A small helical binder for a pyridoxamine 5'-phosphate oxidase domain

The surface our binder covers is made largely of loops, with a few strand and helix residues among them, and it mixes aromatic side chains with charged ones. It belongs to a pyridoxamine 5'-phosphate oxidase N-terminal domain-containing protein.

The target sequence is: MELPELAKTLLAGKNFATIATLMPSGAPQASVIWIDAEGDTIVFNTAEGRIKPNNMRRDARVAITVHNAENPYQQAMIQGHVTEMVHEGAEEHIDAMAKKYMGVDSYPFRQEGEQRVIVRIVADKVGLMDP

The starting binder, 94 residues long, is: NTEEQFFDLMFMAGGLASGKDAKEAAKFFKLLNKERNEKFKELEESGGSEAARDKIYSEMIPELSELARELRQGASPEIMRRYIDRLLSILRNQ

Every structure and outcome here is calculated, and none is measured. We compare each mutant with the parent, meaning the best design so far. Our first parent has no reliably predicted placement on the target.

Can you tell me whether E4L, in the binder's first helix, tends to improve or spoil binding? It tends to spoil it, by prediction. An acidic side chain becomes a greasy one, but neither version settles on the target, so we have no contacts to explain the loss. We keep E4.

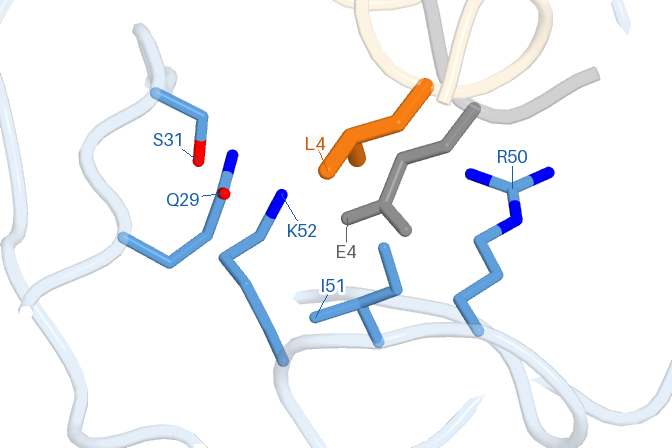
E4L near target Q29, S31, R50, I51 and K52, with the old side chain gray, the new one orange and target residues blue. Dashes in these pictures mark polar contacts in a single prediction; the text follows the consensus of the predictions, so the two can differ.

Does M80I, in the fourth helix, help or hurt? Neither, as computed. One hydrophobic side chain replaces another, the placement remains uncertain, and the parent stays.

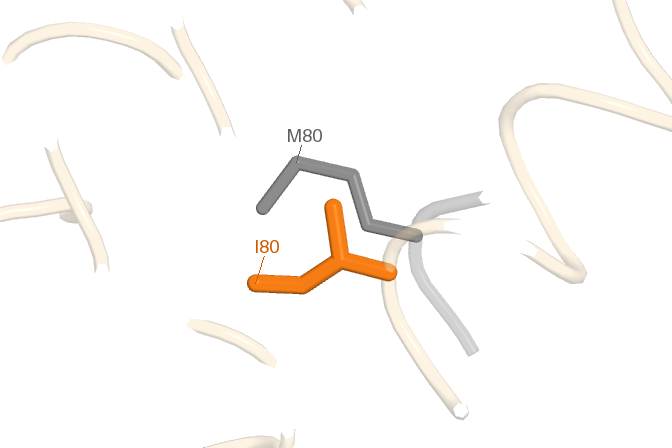
M80I, with no target residue close enough to draw.

Does N33D, in the second helix, improve binding? No, it makes predicted binding worse. The change keeps the side chain's size and adds a negative charge. With neither design reliably docked, we cannot trace the effect to a contact, and N33 stays.

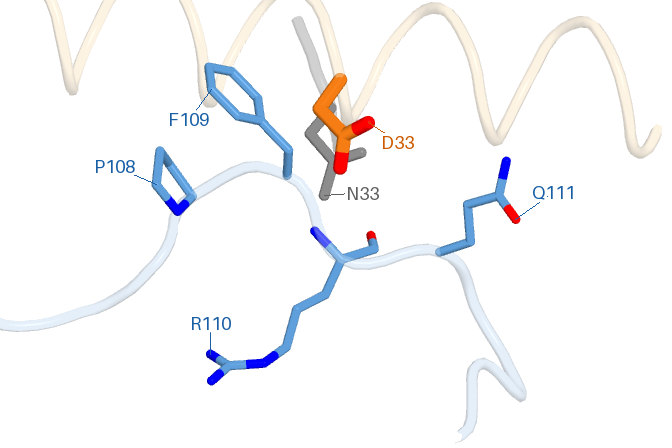
N33D near target P108, F109, R110 and Q111.

Would you expect E4R/M10R to improve or spoil binding? The model says it spoils it. Two arginines enter the first helix, replacing an acid and a hydrophobic residue. The binder still has no dependable position, and we cannot divide the blame. Both changes are dropped.

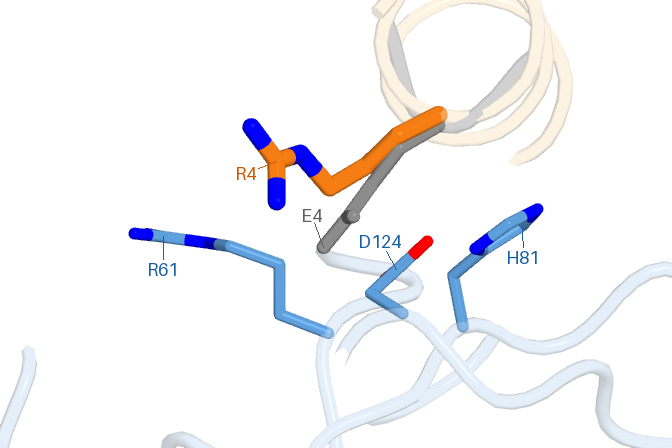
E4R near target R61, H81 and D124, with the old binder laid onto the new pose.

Does F29W/K41R help or hurt? It helps predicted binding, and we now have a placement we can read. On the binder's second helix, W29 rests against target M102, P108 and F109, while R41 forms a salt bridge with target E112. A ring on a hydrophobic patch and a base beside an acid both make chemical sense, but since they arrive together, neither earns the credit alone. This mutant becomes the parent.

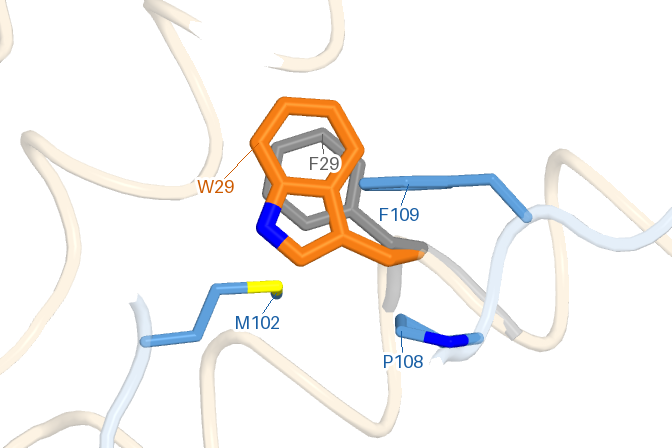
F29W beside target M102, P108 and F109.

Does F7Q/A22L improve binding? No, the prediction is worse, and the placement becomes uncertain again. In the parent, F7 of the first helix lies against target R50 and Q111, and A22 of the second just grazes target M102, G103 and V104. Glutamine may give up a useful flat surface, or leucine may crowd a tight spot. We take neither.

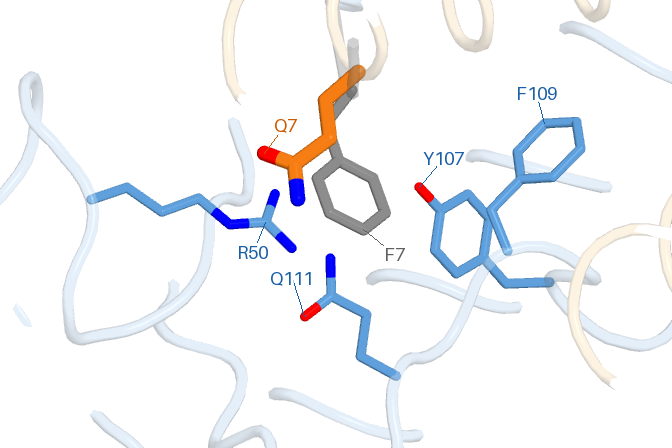
F7Q near target R50, Y107, F109 and Q111.

Can you say whether F11W/W29G improves or spoils binding? It spoils predicted binding badly, leaving no reliable placement. The parent's F11, in the first helix, sits against target W34 and Y107 and hydrogen-bonds to the W34 backbone. Tryptophan may be too bulky there. Meanwhile, glycine at binder position 29 removes the ring that covers the hydrophobic patch, and glycine tends to weaken helices. Either change could be responsible, and the parent stands.

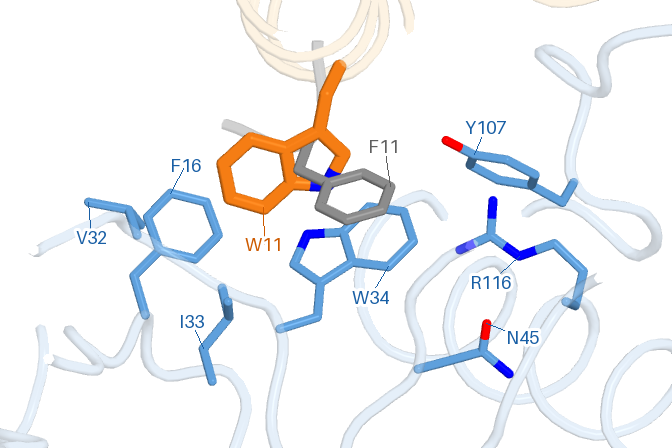
F11W near target F16, V32, I33, W34, N45, Y107 and R116.

Does N37H help or hurt? It hurts a great deal in the model. N37, on the binder's second helix, hydrogen-bonds to the backbone of target R110 and E112 and touches Q111. With histidine, the binder no longer docks convincingly. Histidine can make hydrogen bonds too, but its larger ring probably cannot reproduce the amide's geometry. We keep N37.

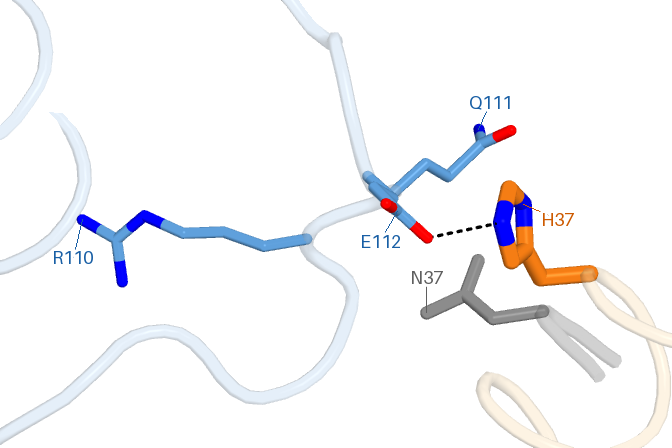
N37H near target R110, Q111 and E112.

Does N33R improve binding? No, predicted binding is far worse, and the defined placement is lost. One turn from N37, the binder's N33 hydrogen-bonds to the backbone of target P108 and R110 while nestling against P108 and F109. Arginine has donors to spare, but it is likely too long for such a close approach. N33 stays.

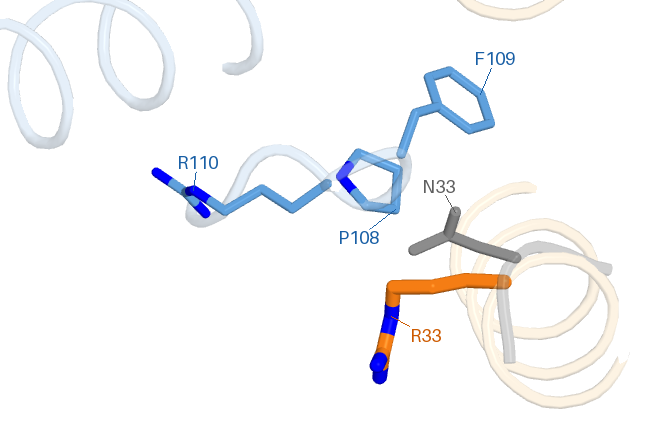
N33R near target P108, F109 and R110, with the mutant laid onto the earlier design's pose.

Would you expect F11E to improve or spoil binding? It improves the prediction greatly. Like the phenylalanine, E11 contacts target W34 and Y107 and has the hydrogen bond to the W34 backbone. It also touches target F109 and adds a hydrogen bond to Y107. Elsewhere, binder E4 now meets target R50, binder F7 reaches F109, and binder S18 bonds to the backbone of Y101.

Why might an acid suit such aromatic surroundings? Glutamate's carbon stem can lie against rings while its tip accepts a hydrogen bond, and its slimmer shape may let the helix seat more closely. We carry E11 forward.

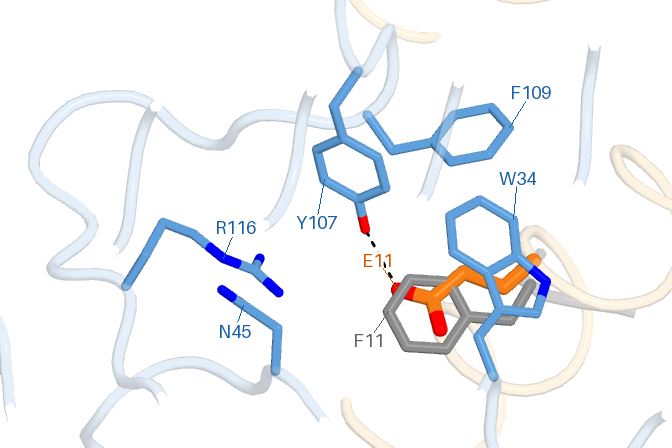
F11E near target W34, N45, Y107, F109 and R116.

Does W29F, restoring the original residue, help or hurt? It helps, as modelled. Tryptophan touches target M102, P108 and F109, whereas phenylalanine here holds only F109, and binder R36 also loses its contact with target Q111. The contacts, then, do not explain the gain, though the smaller ring may simply fit more easily. Notice that a change accepted in a pair need not be the best choice in a later parent. F29 goes forward, and R41 remains.

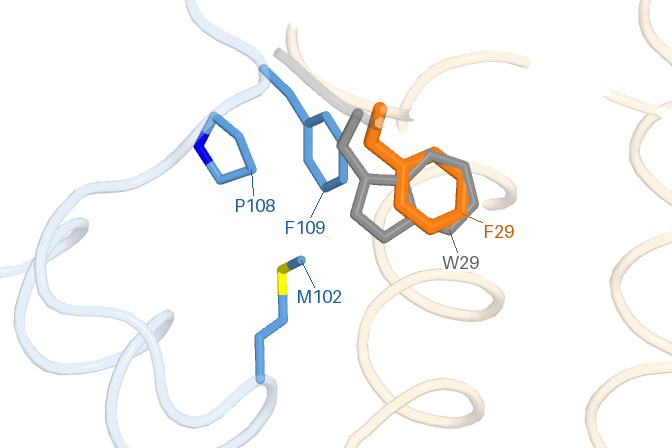
W29F beside target M102, P108 and F109.

Does M12V/G19P improve binding? Yes, according to the prediction. In the first helix, M12 touches target F16 and V32, while V12 keeps only V32. Binder position 19, in the following loop, has no lasting target contact as glycine or proline. Binder S18 loses a hydrogen bond to target K14 and a contact with M102. Again the contacts offer no explanation. Proline may stiffen the loop, or valine may fit more neatly, but we cannot separate them. Both join the parent.

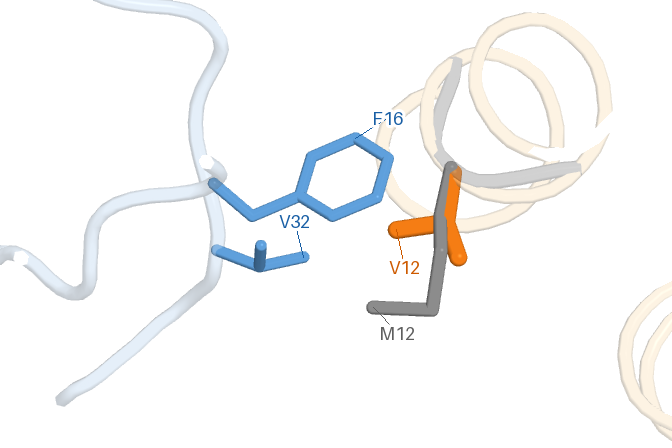
M12V beside target F16 and V32.

Can you tell me whether S18A improves or spoils binding? It seems to do neither in the calculation. In this parent, the loop serine has no persistent contact with the target, and alanine makes none, so the hydroxyl appears dispensable. The parent is unchanged.

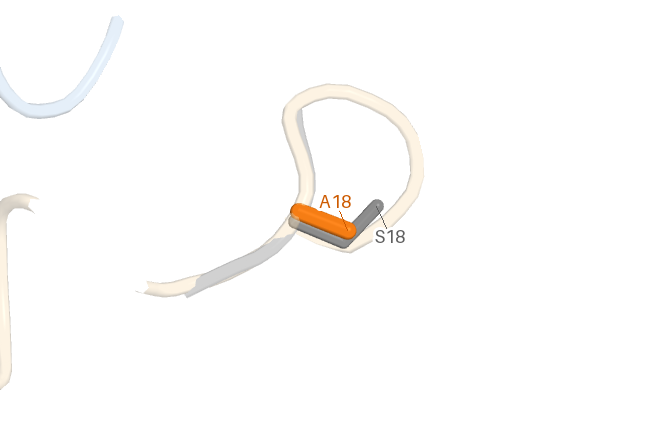
S18A, with no target residue close enough to draw.

Does G15A help or hurt? Neither, by prediction. Both residues, late in the binder's first helix, make a backbone hydrogen bond with target K14. Alanine's methyl group also touches target F16 and Y101, so there seems to be room for it, but the added contact brings no clear benefit. We keep G15.

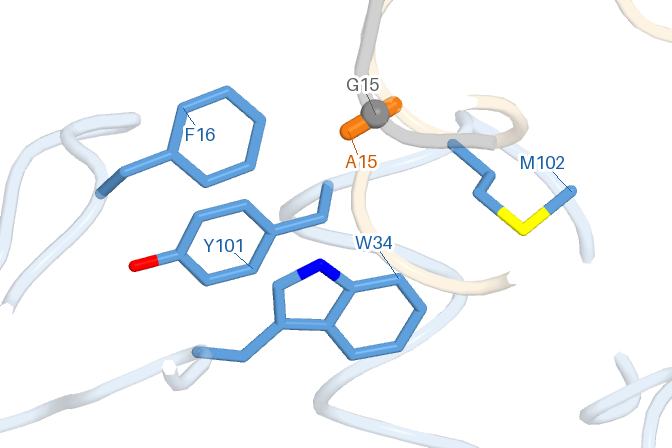
G15A near target F16, W34, Y101 and M102.

Does N33D improve binding in the present parent? No, it makes computed binding far worse, and this time we can inspect the contacts. D33 lies against target P108, F109 and R110 and keeps a hydrogen bond to the R110 backbone, but asparagine's bond to the P108 backbone is gone. An amide can donate to a backbone carbonyl, whereas a charged carboxylate cannot and is costly to bury. Together with the arginine result, this suggests that both size and hydrogen-bonding pattern matter. N33 stays.

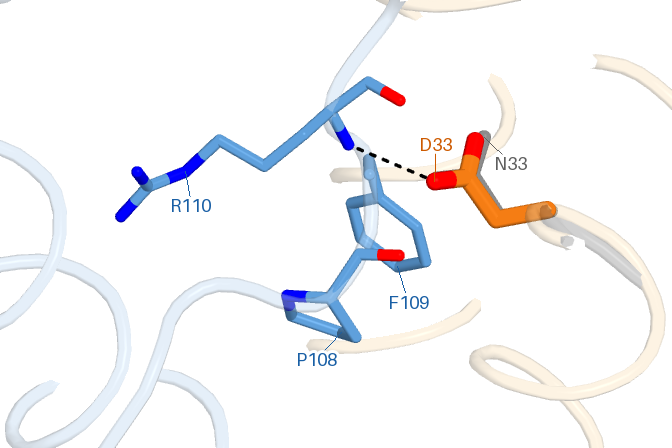
N33D beside target P108, F109 and R110.

Would you expect A22W to improve or spoil binding? It spoils it severely in the model. The binder's alanine only brushes target M102, G103 and V104, and the much larger tryptophan makes no consistent contact at all. It probably cannot fit there without disturbing the binder's position or fold. The earlier loss with leucine agrees, although that mutant carried a second change. We keep A22.

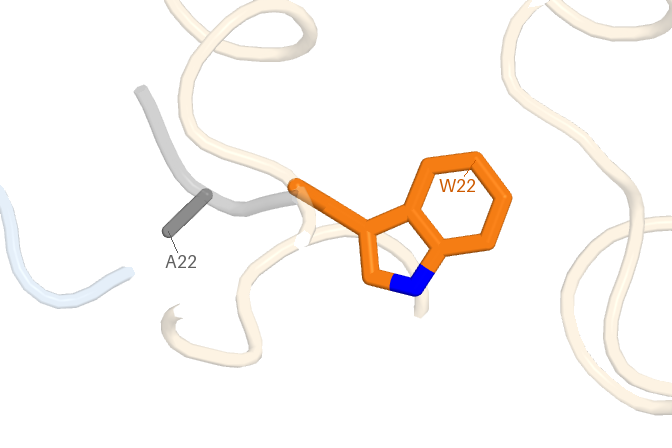
A22W, with the old binder laid onto the new pose and no target residue close enough to draw.

Does A26M help or hurt? Neither, as predicted. One turn along the binder's second helix, A26 just reaches target V104 and P108, while methionine settles against V104, S106 and P108. This position apparently tolerates a longer, flexible side chain without profiting from it, and the parent stays.

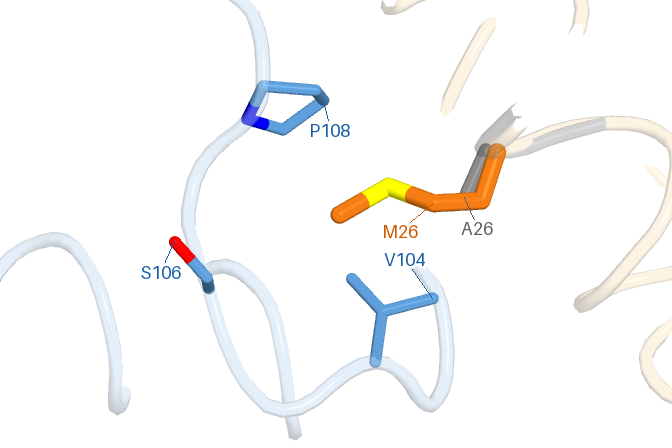
A26M beside target V104, S106 and P108.

The best design overall is therefore the parent carrying F11E/M12V/G19P/K41R. Its predicted binding is far better than the start's, and its interface is modelled with confidence.

Its sequence is: NTEEQFFDLMEVAGGLASPKDAKEAAKFFKLLNKERNEKFRELEESGGSEAARDKIYSEMIPELSELARELRQGASPEIMRRYIDRLLSILRNQ

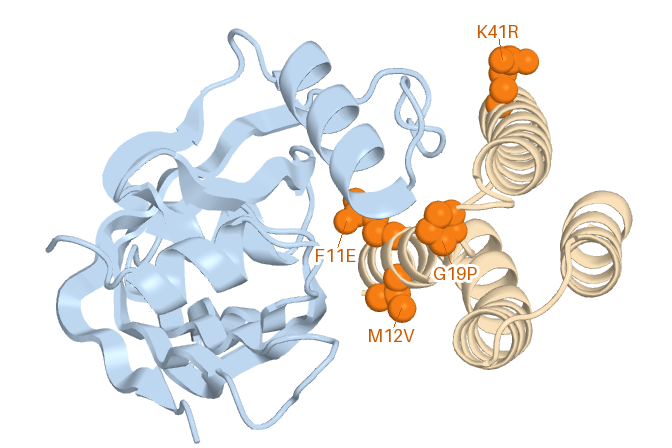
The whole final complex, with the target pale blue, the binder pale orange and side chains that differ from the start as orange spheres.

So what does this target want from a binder? The predictions favor two helices gripping the target loop from Y107 to E112. On the second helix, they favor asparagines at 33 and 37, short neutral amides that bond to that loop's backbone. Beside them, F29 covers target P108 and F109, doing better than tryptophan, and R41 pairs with target E112, although its contribution is never isolated.

On the first helix, the clearest predicted preference is glutamate at 11, lying among target W34, Y107 and F109 and hydrogen-bonding to Y107. Binder F7 and M10 add hydrophobic cover for target F109, V12 and L16 meet target V32 and F16, and the acids E4 and D8 form salt bridges with target K52. These supporting roles rest mainly on modelled contacts.

The predictions argue against aspartate or arginine at binder position 33, histidine at 37 and bulk at 22, and, less firmly, against replacing the acid at 4. Extra contact at 15 or 26 brings no clear gain. What they favor is a side chain whose size and hydrogen bonding match the spot, even when it touches less of the target.